# Mutating a nanobody against a bacterial CPCC family cysteine-rich protein

The site on this CPCC family cysteine-rich protein poses a mixed chemical problem. Aromatic and aliphatic side chains lie among arginines, acidic residues and glycine-containing loops, so a binder has to cover nonpolar surface while accommodating nearby charges. All structures and binding effects here are model predictions, not experimental findings.

Target sequence: MIQSSSVCCPCCGHRTLRERGAFEICPVCFWQDDGQDEHNAAESLGGPNEISLSEGRSNYKLFGASRRQDLTHVRLPRPDERVGDA

Starting nanobody (VHH) sequence: QVQLQESGGGLVQPGGSLRLSCAASGSISGFSRLGWYRQDPGKGRELVALIANDDSTKYAGSVKGRFTISRDNAKNTVYLEMSSLKPEDTAVYYCNAVSISGTLDVDQFWGQGTQVTVSS

The predicted pose of the binder on its target:
């Protein structure tokens, strides 16, 4: 099945999700989108990721996944998933 | 393509118990994550329980100690055993399965849901 990704993952910023807040899992960083965004990014909301969005973002920048245990599940973004600099 | 079918929902009094089942149309042993979510009408979907392929589990704080997720790979079925049910557990419960392909794409599958109603 070919799926069109149209929105950015809040953790890694790549265009890997079809919609926000639907518990989709980003294949690039493995963040499961429970709807966290800027207004609650510092809080652990008890969702499927166990960590805050801010922690996930920092982890992605540091070692390439939202959590270390997911390093074997992630891949580099495809060309159509990358969001270029403006 | 995997289809998921939930069953076991119904009306139960506070303090009661139910067992939800999620039957898969194919093998569940290859899924990296299986789980239960729930949703009230007009509200967002929330996590209830997850089980990974190594049988490690995670529960929402509101259900910890009362709900147990399990699976039976021989029957291709995931279970949610619910006890000490409260009116706030009333929701449609959805089964979810996640697989990771050889190209590291993520596939997700959802069931159609089963209604659980906790009311006197």

Residues are numbered sequentially along each chain, without an antibody numbering scheme. Every mutation is in the binder, and each mutant is compared with the template, the best design so far.

## R33L and V98I

Relative to the starting template, R33L with V98I is predicted to strongly disfavor complex formation. In CDR1, R33 hydrogen-bonds to target Q32 despite the like charge of nearby target R67, while V98 in CDR3 rests on target I25. The mutant has no reliable pose. Leucine cannot supply that hydrogen bond and isoleucine adds bulk, so either could be responsible.

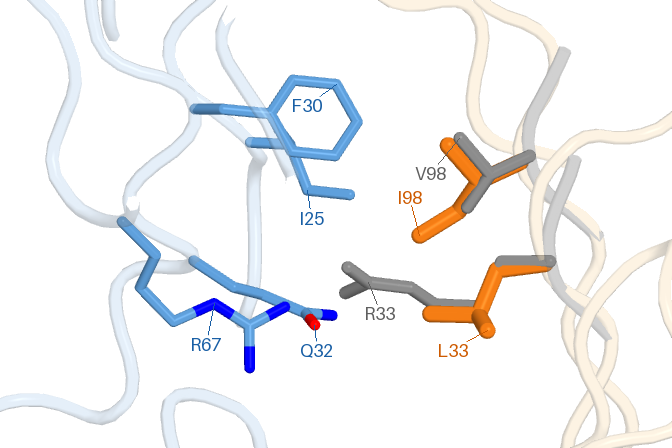
R33L and V98I laid onto the template's pose near target I25, F30, Q32 and R67, with old side chains gray, new ones orange and target residues blue. Each close-up shows one of several predicted models, with close polar atoms joined by dashes; the description keeps to bonds found in a majority of the models.

## S32Y

S32Y strengthens predicted binding. The CDR1 serine makes no steady contact, whereas tyrosine reaches target F30 and H73. Its ring probably helps by covering aromatic surface that serine is too short to reach. This mutant becomes the template.

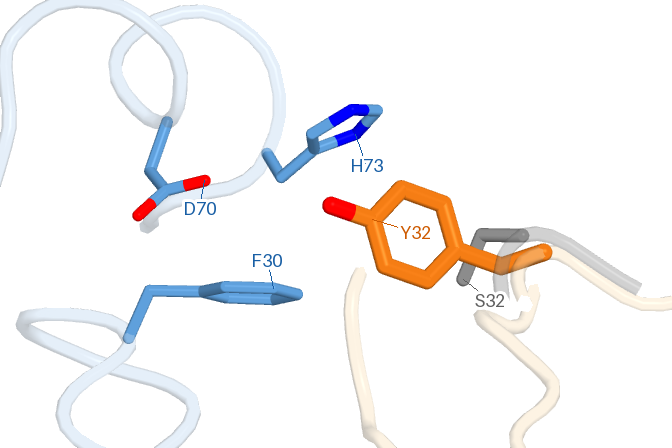
S32Y with target F30, D70 and H73.

## L104I and Q108Y

L104I with Q108Y gives a much worse predicted binder. In CDR3, L104 lies against target R75 and binds it through a backbone hydrogen bond; isoleucine keeps neither contact, perhaps because branching near the backbone shifts the loop. Y108 trades glutamine's hydrogen bond to the target F23 backbone for one to the I25 backbone and lies against target E24 and I25. The two effects cannot be separated.

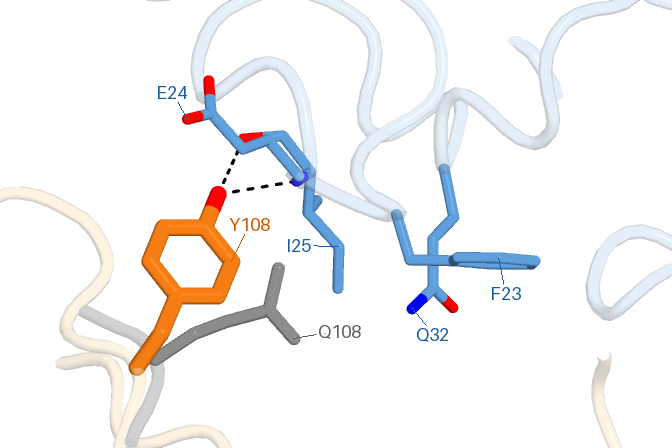
Q108Y with target F23, E24, I25 and Q32.

## R33K and K58R

R33K with K58R appears to disfavor the modelled complex. K33 retains the hydrogen bond to target Q32, and binder Q108 gains one. In CDR2, R58 still touches target E50, but replaces lysine's salt bridge to it with a hydrogen bond to the target G47 backbone. Conserving charge thus need not conserve an ion pair, whose loss may contribute.

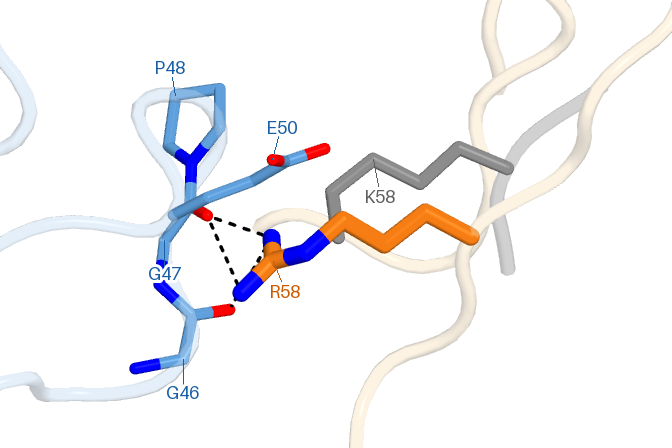
K58R with target G46, G47, P48 and E50.

## V106H

V106H greatly weakens predicted binding. The CDR3 valine sits on target I25, P27 and F30, while histidine finds no steady contact. Binder K58 also loses its salt bridge, and new contacts from binder L47 and Q108 do not compensate. A larger, polar ring seems ill suited to this nonpolar patch.

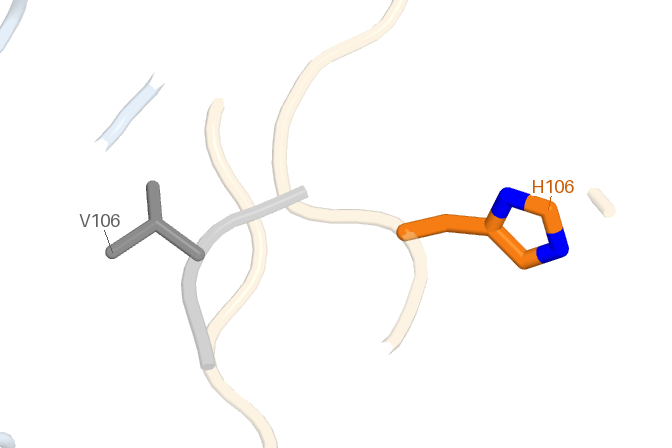
V106H, with the old binder laid onto the new pose and no target residue close enough to draw.

## Y32R and R33L

Y32R with R33L yields a far poorer binder in the prediction. No dependable pose emerges. The pair replaces the ring on target F30 and H73 with a charged chain and removes the hydrogen-bond donor facing target Q32, and either loss could matter.

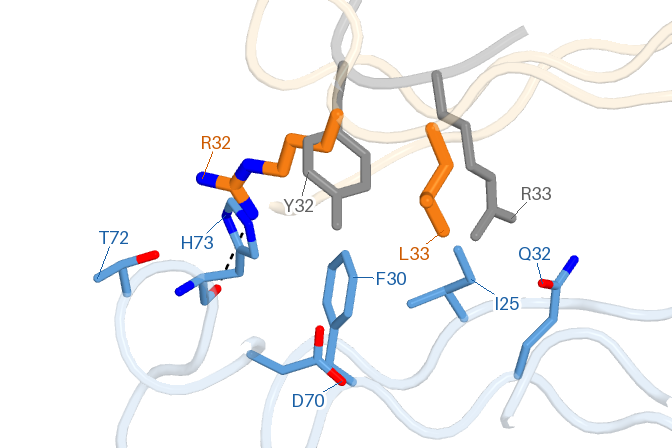
Y32R and R33L with target I25, F30, Q32, D70 and H73.

## L50V and V106A

Against the template, L50V with V106A is expected to strongly disfavor association. L50 in CDR2 only grazes target P48, and valine has no steady contact. A106 retains target F30 but loses I25 and P27, while the binder's K58 salt bridge and L104 backbone bond disappear. Alanine plausibly underfills the patch, although L50V may share the cost.

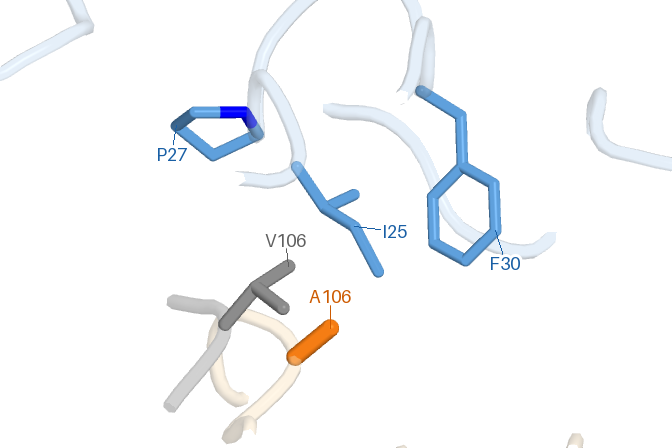
V106A with target I25, P27 and F30.

## T103W and V106M

T103W with V106M sharply weakens computed binding. T103 in CDR3 brushes target R75 and R78, whereas tryptophan makes no lasting contact. M106 reaches target I25 and F30 but misses P27. Binder L104 and D105 lose their polar bonds to target R75, and K58 its salt bridge, suggesting that the added bulk displaces CDR3.

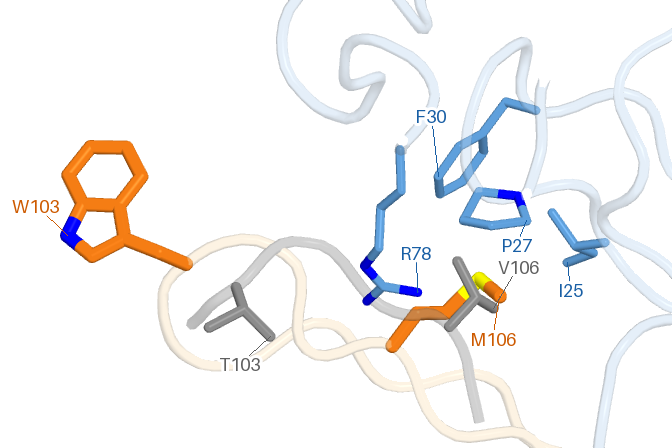
V106M and T103W with target I25, P27, F30 and R78.

## Y32W and D105Y

Y32W with D105Y makes a much worse predicted binder. W32 stays on target F30 and H73 and adds a hydrogen bond to H73. In CDR3, however, Y105 gives up aspartate's salt bridges to target R75 and R78 and contacts nothing steadily. Binder L104 loses its backbone bond, and V106 leaves target P27. The missing charge is the likelier cause, though it is not isolated.

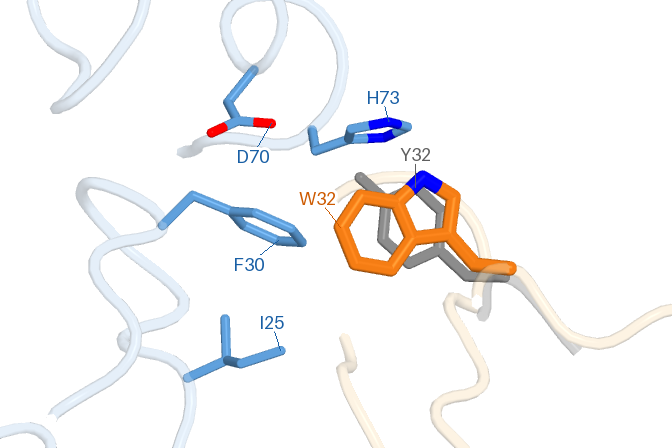
Y32W with target I25, F30, D70 and H73.

## I100V and Q108I

I100V with Q108I is predicted to strongly disfavor complex formation. Valine shortens the CDR3 side chain covering target F30 and H73, and isoleucine cannot make glutamine's hydrogen bond to the target F23 backbone. With the mutant's pose uncertain, contacts cannot say which matters.

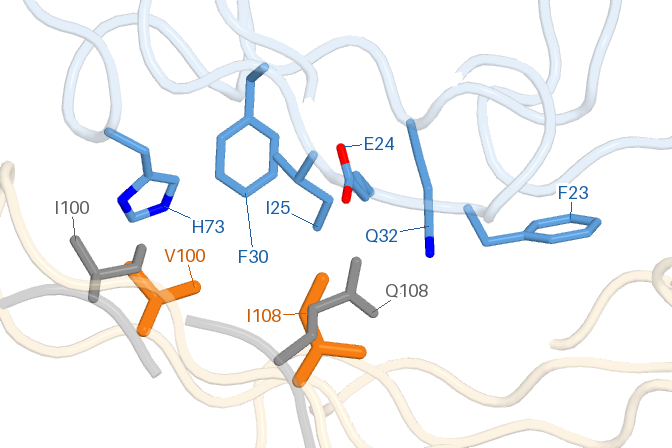
Q108I and I100V with target F23, E24, I25, F30, Q32 and H73.

## T103S

T103S leaves predicted binding essentially unchanged. Serine, like threonine, only skims target R75 and R78, so the methyl group appears dispensable. The template keeps threonine.

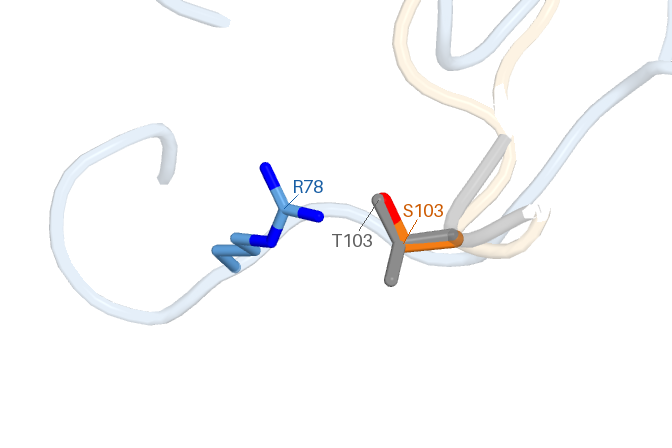
T103S with target R78.

## V98R and L104I

V98R with L104I produces a far worse modelled binder. No trustworthy pose is found. Arginine puts a long, charged chain where valine meets nonpolar target I25, and isoleucine alters the residue holding target R75. Both mutants containing L104I fare badly, but each carries another mutation.

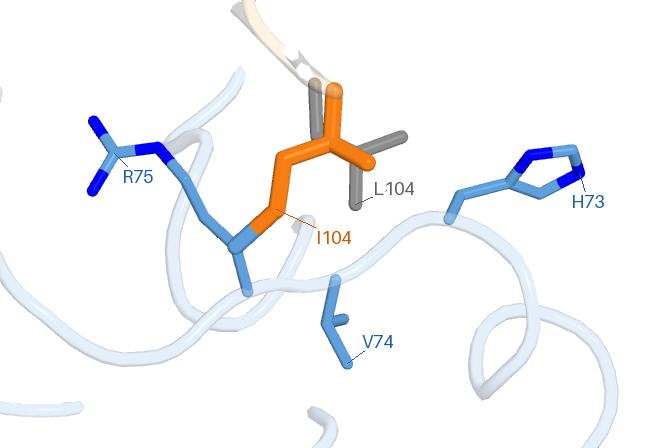
L104I with target H73, V74 and R75.

## L104Y and D105Y

Relative to the template, L104Y with D105Y seems to disfavor the predicted complex. Y104 still leans on target R75 but lacks the backbone bond, and Y105 again forfeits the salt bridges to target R75 and R78. Binder K58 loses its ion pair, while L47 and Q108 gain contacts. Aromatic contact apparently does not replace polar pairing with these arginines.

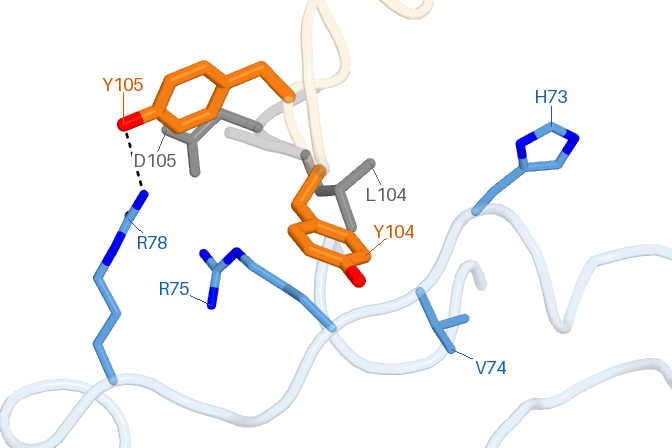
L104Y and D105Y with target H73, V74, R75 and R78.

## R33Q and Q108M

R33Q with Q108M strengthens predicted binding. Q33 keeps the hydrogen bond to target Q32 without bringing a positive charge near target R67. M108 exchanges a hydrogen bond to the target backbone for packing against target F23 and E24. Binder Y32 extends to target I25 and D70, while framework W110 leaves target F23. Less repulsion and better packing could both contribute, and the pair is carried into the new template.

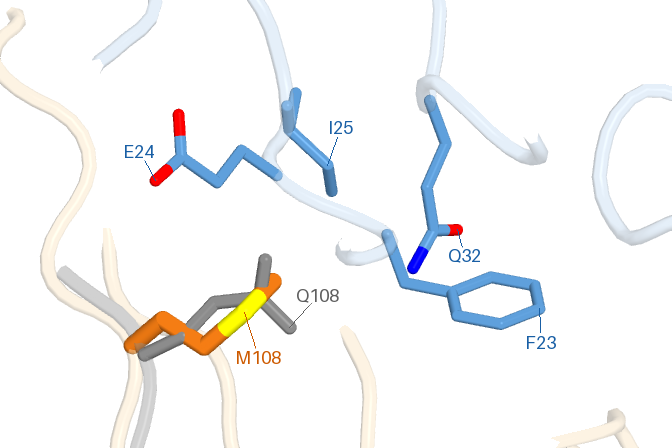
Q108M with target F23, E24, I25 and Q32.

## A52Y

A52Y gives a predicted binder on a par with the template. The CDR2 alanine has no steady contact, and tyrosine only grazes target P48. Binder Y32 loses its contact and hydrogen bond with target D70 at no evident net cost. The mutation is not retained.

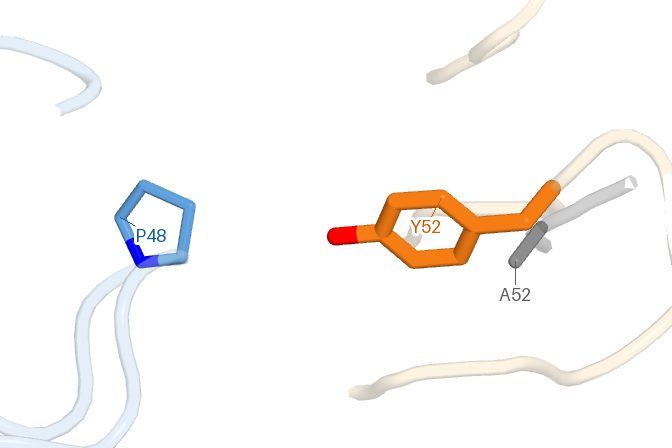
A52Y with target P48.

## T103E

T103E seems to leave modelled complex formation unaffected. In this template, position 103 hydrogen-bonds to target R78 through its backbone, which glutamate does equally. The added charge forms no salt bridge, and threonine stays.

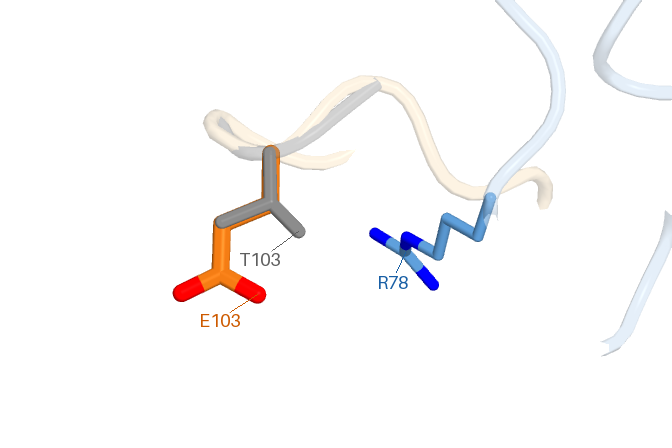
T103E with target R78.

## K58F and T103E

K58F with T103E greatly weakens predicted binding. K58 lies along target P48 and E50, whereas phenylalanine leaves E50 for target G47 and P48. E103 now only brushes target R75 and R78. Framework Y37 loses its hydrogen bond to target Q32, and binder L47 and M108 also shed contacts. Since T103E alone is neutral, K58F is the likelier cause.

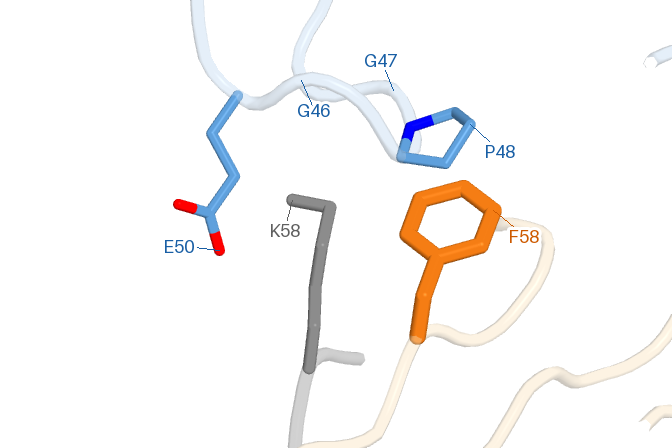
K58F with target G46, G47, P48 and E50.

## K58F

K58F alone makes a much worse predicted binder. The ring settles on target F23, G47 and P48, again abandoning E50. Binder Y37 loses its bond to target Q32, and M108 leaves target E24. This mutation therefore suffices for a large loss, probably because it draws position 58 away from the acidic residue and shifts the interface.

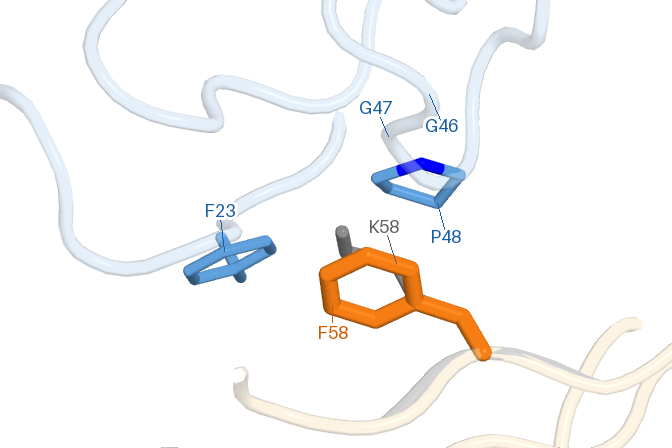
K58F with target F23, G46, G47 and P48, the old binder laid onto the new pose.

## Y32L and L50R

Y32L with L50R is expected to disfavor complex formation. L32 retains target F30 and H73 but loses tyrosine's reach to I25 and D70. R50 swaps nonpolar contact with target P48 for a hydrogen bond to its backbone and brings positive charge near target R67. Binder Q33 also loses its bond to target Q32. Reduced coverage and repulsion are both plausible causes.

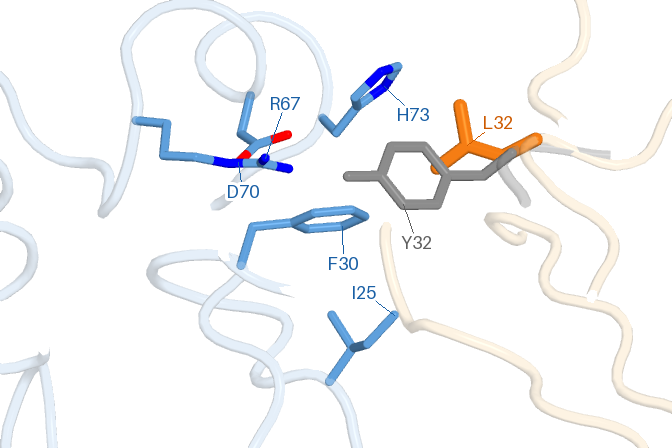
Y32L with target I25, F30, R67, D70 and H73.

## What the predictions favor at this site

The best design carries S32Y, R33Q and Q108M. It is predicted to bind far better than the starting nanobody, with a confidently modelled interface.

Final sequence: QVQLQESGGGLVQPGGSLRLSCAASGSISGFYQLGWYRQDPGKGRELVALIANDDSTKYAGSVKGRFTISRDNAKNTVYLEMSSLKPEDTAVYYCNAVSISGTLDVDMFWGQGTQVTVSS

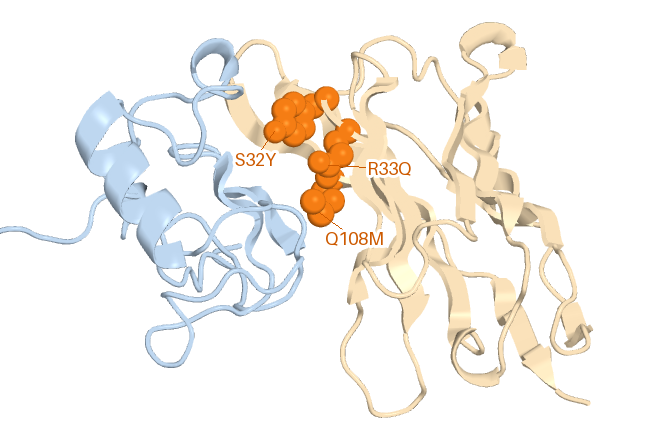
The final complex, with the target pale blue, the binder pale orange and side chains that differ from the start as orange spheres.

The predictions favor close nonpolar coverage of target I25, P27, F30 and H73, supplied by an aromatic ring at binder position 32 and aliphatic V98, I100 and V106. Flexible, nonpolar M108 and framework Y37 cover target F23, while binder L47 and L50 meet target P48.

Around this core, the favored design offers target Q32 neutral hydrogen-bond partners, binder Q33 and Y37, and keeps binder K58 beside target E50. Acidic D105 in CDR3 pairs with target R75 and R78, supported by backbone bonds from L104 and T103. Binder position 103 tolerates serine or glutamate, and position 52 tyrosine, without predicted gain.

The clearest changes to avoid are histidine at binder position 106 and phenylalanine at 58. Evidence from paired mutations also argues, less firmly, against resizing V98, I100 or V106, replacing L104, removing the charge of D105, losing the hydrogen-bond donor at binder position 33, or placing positive charge near target R67.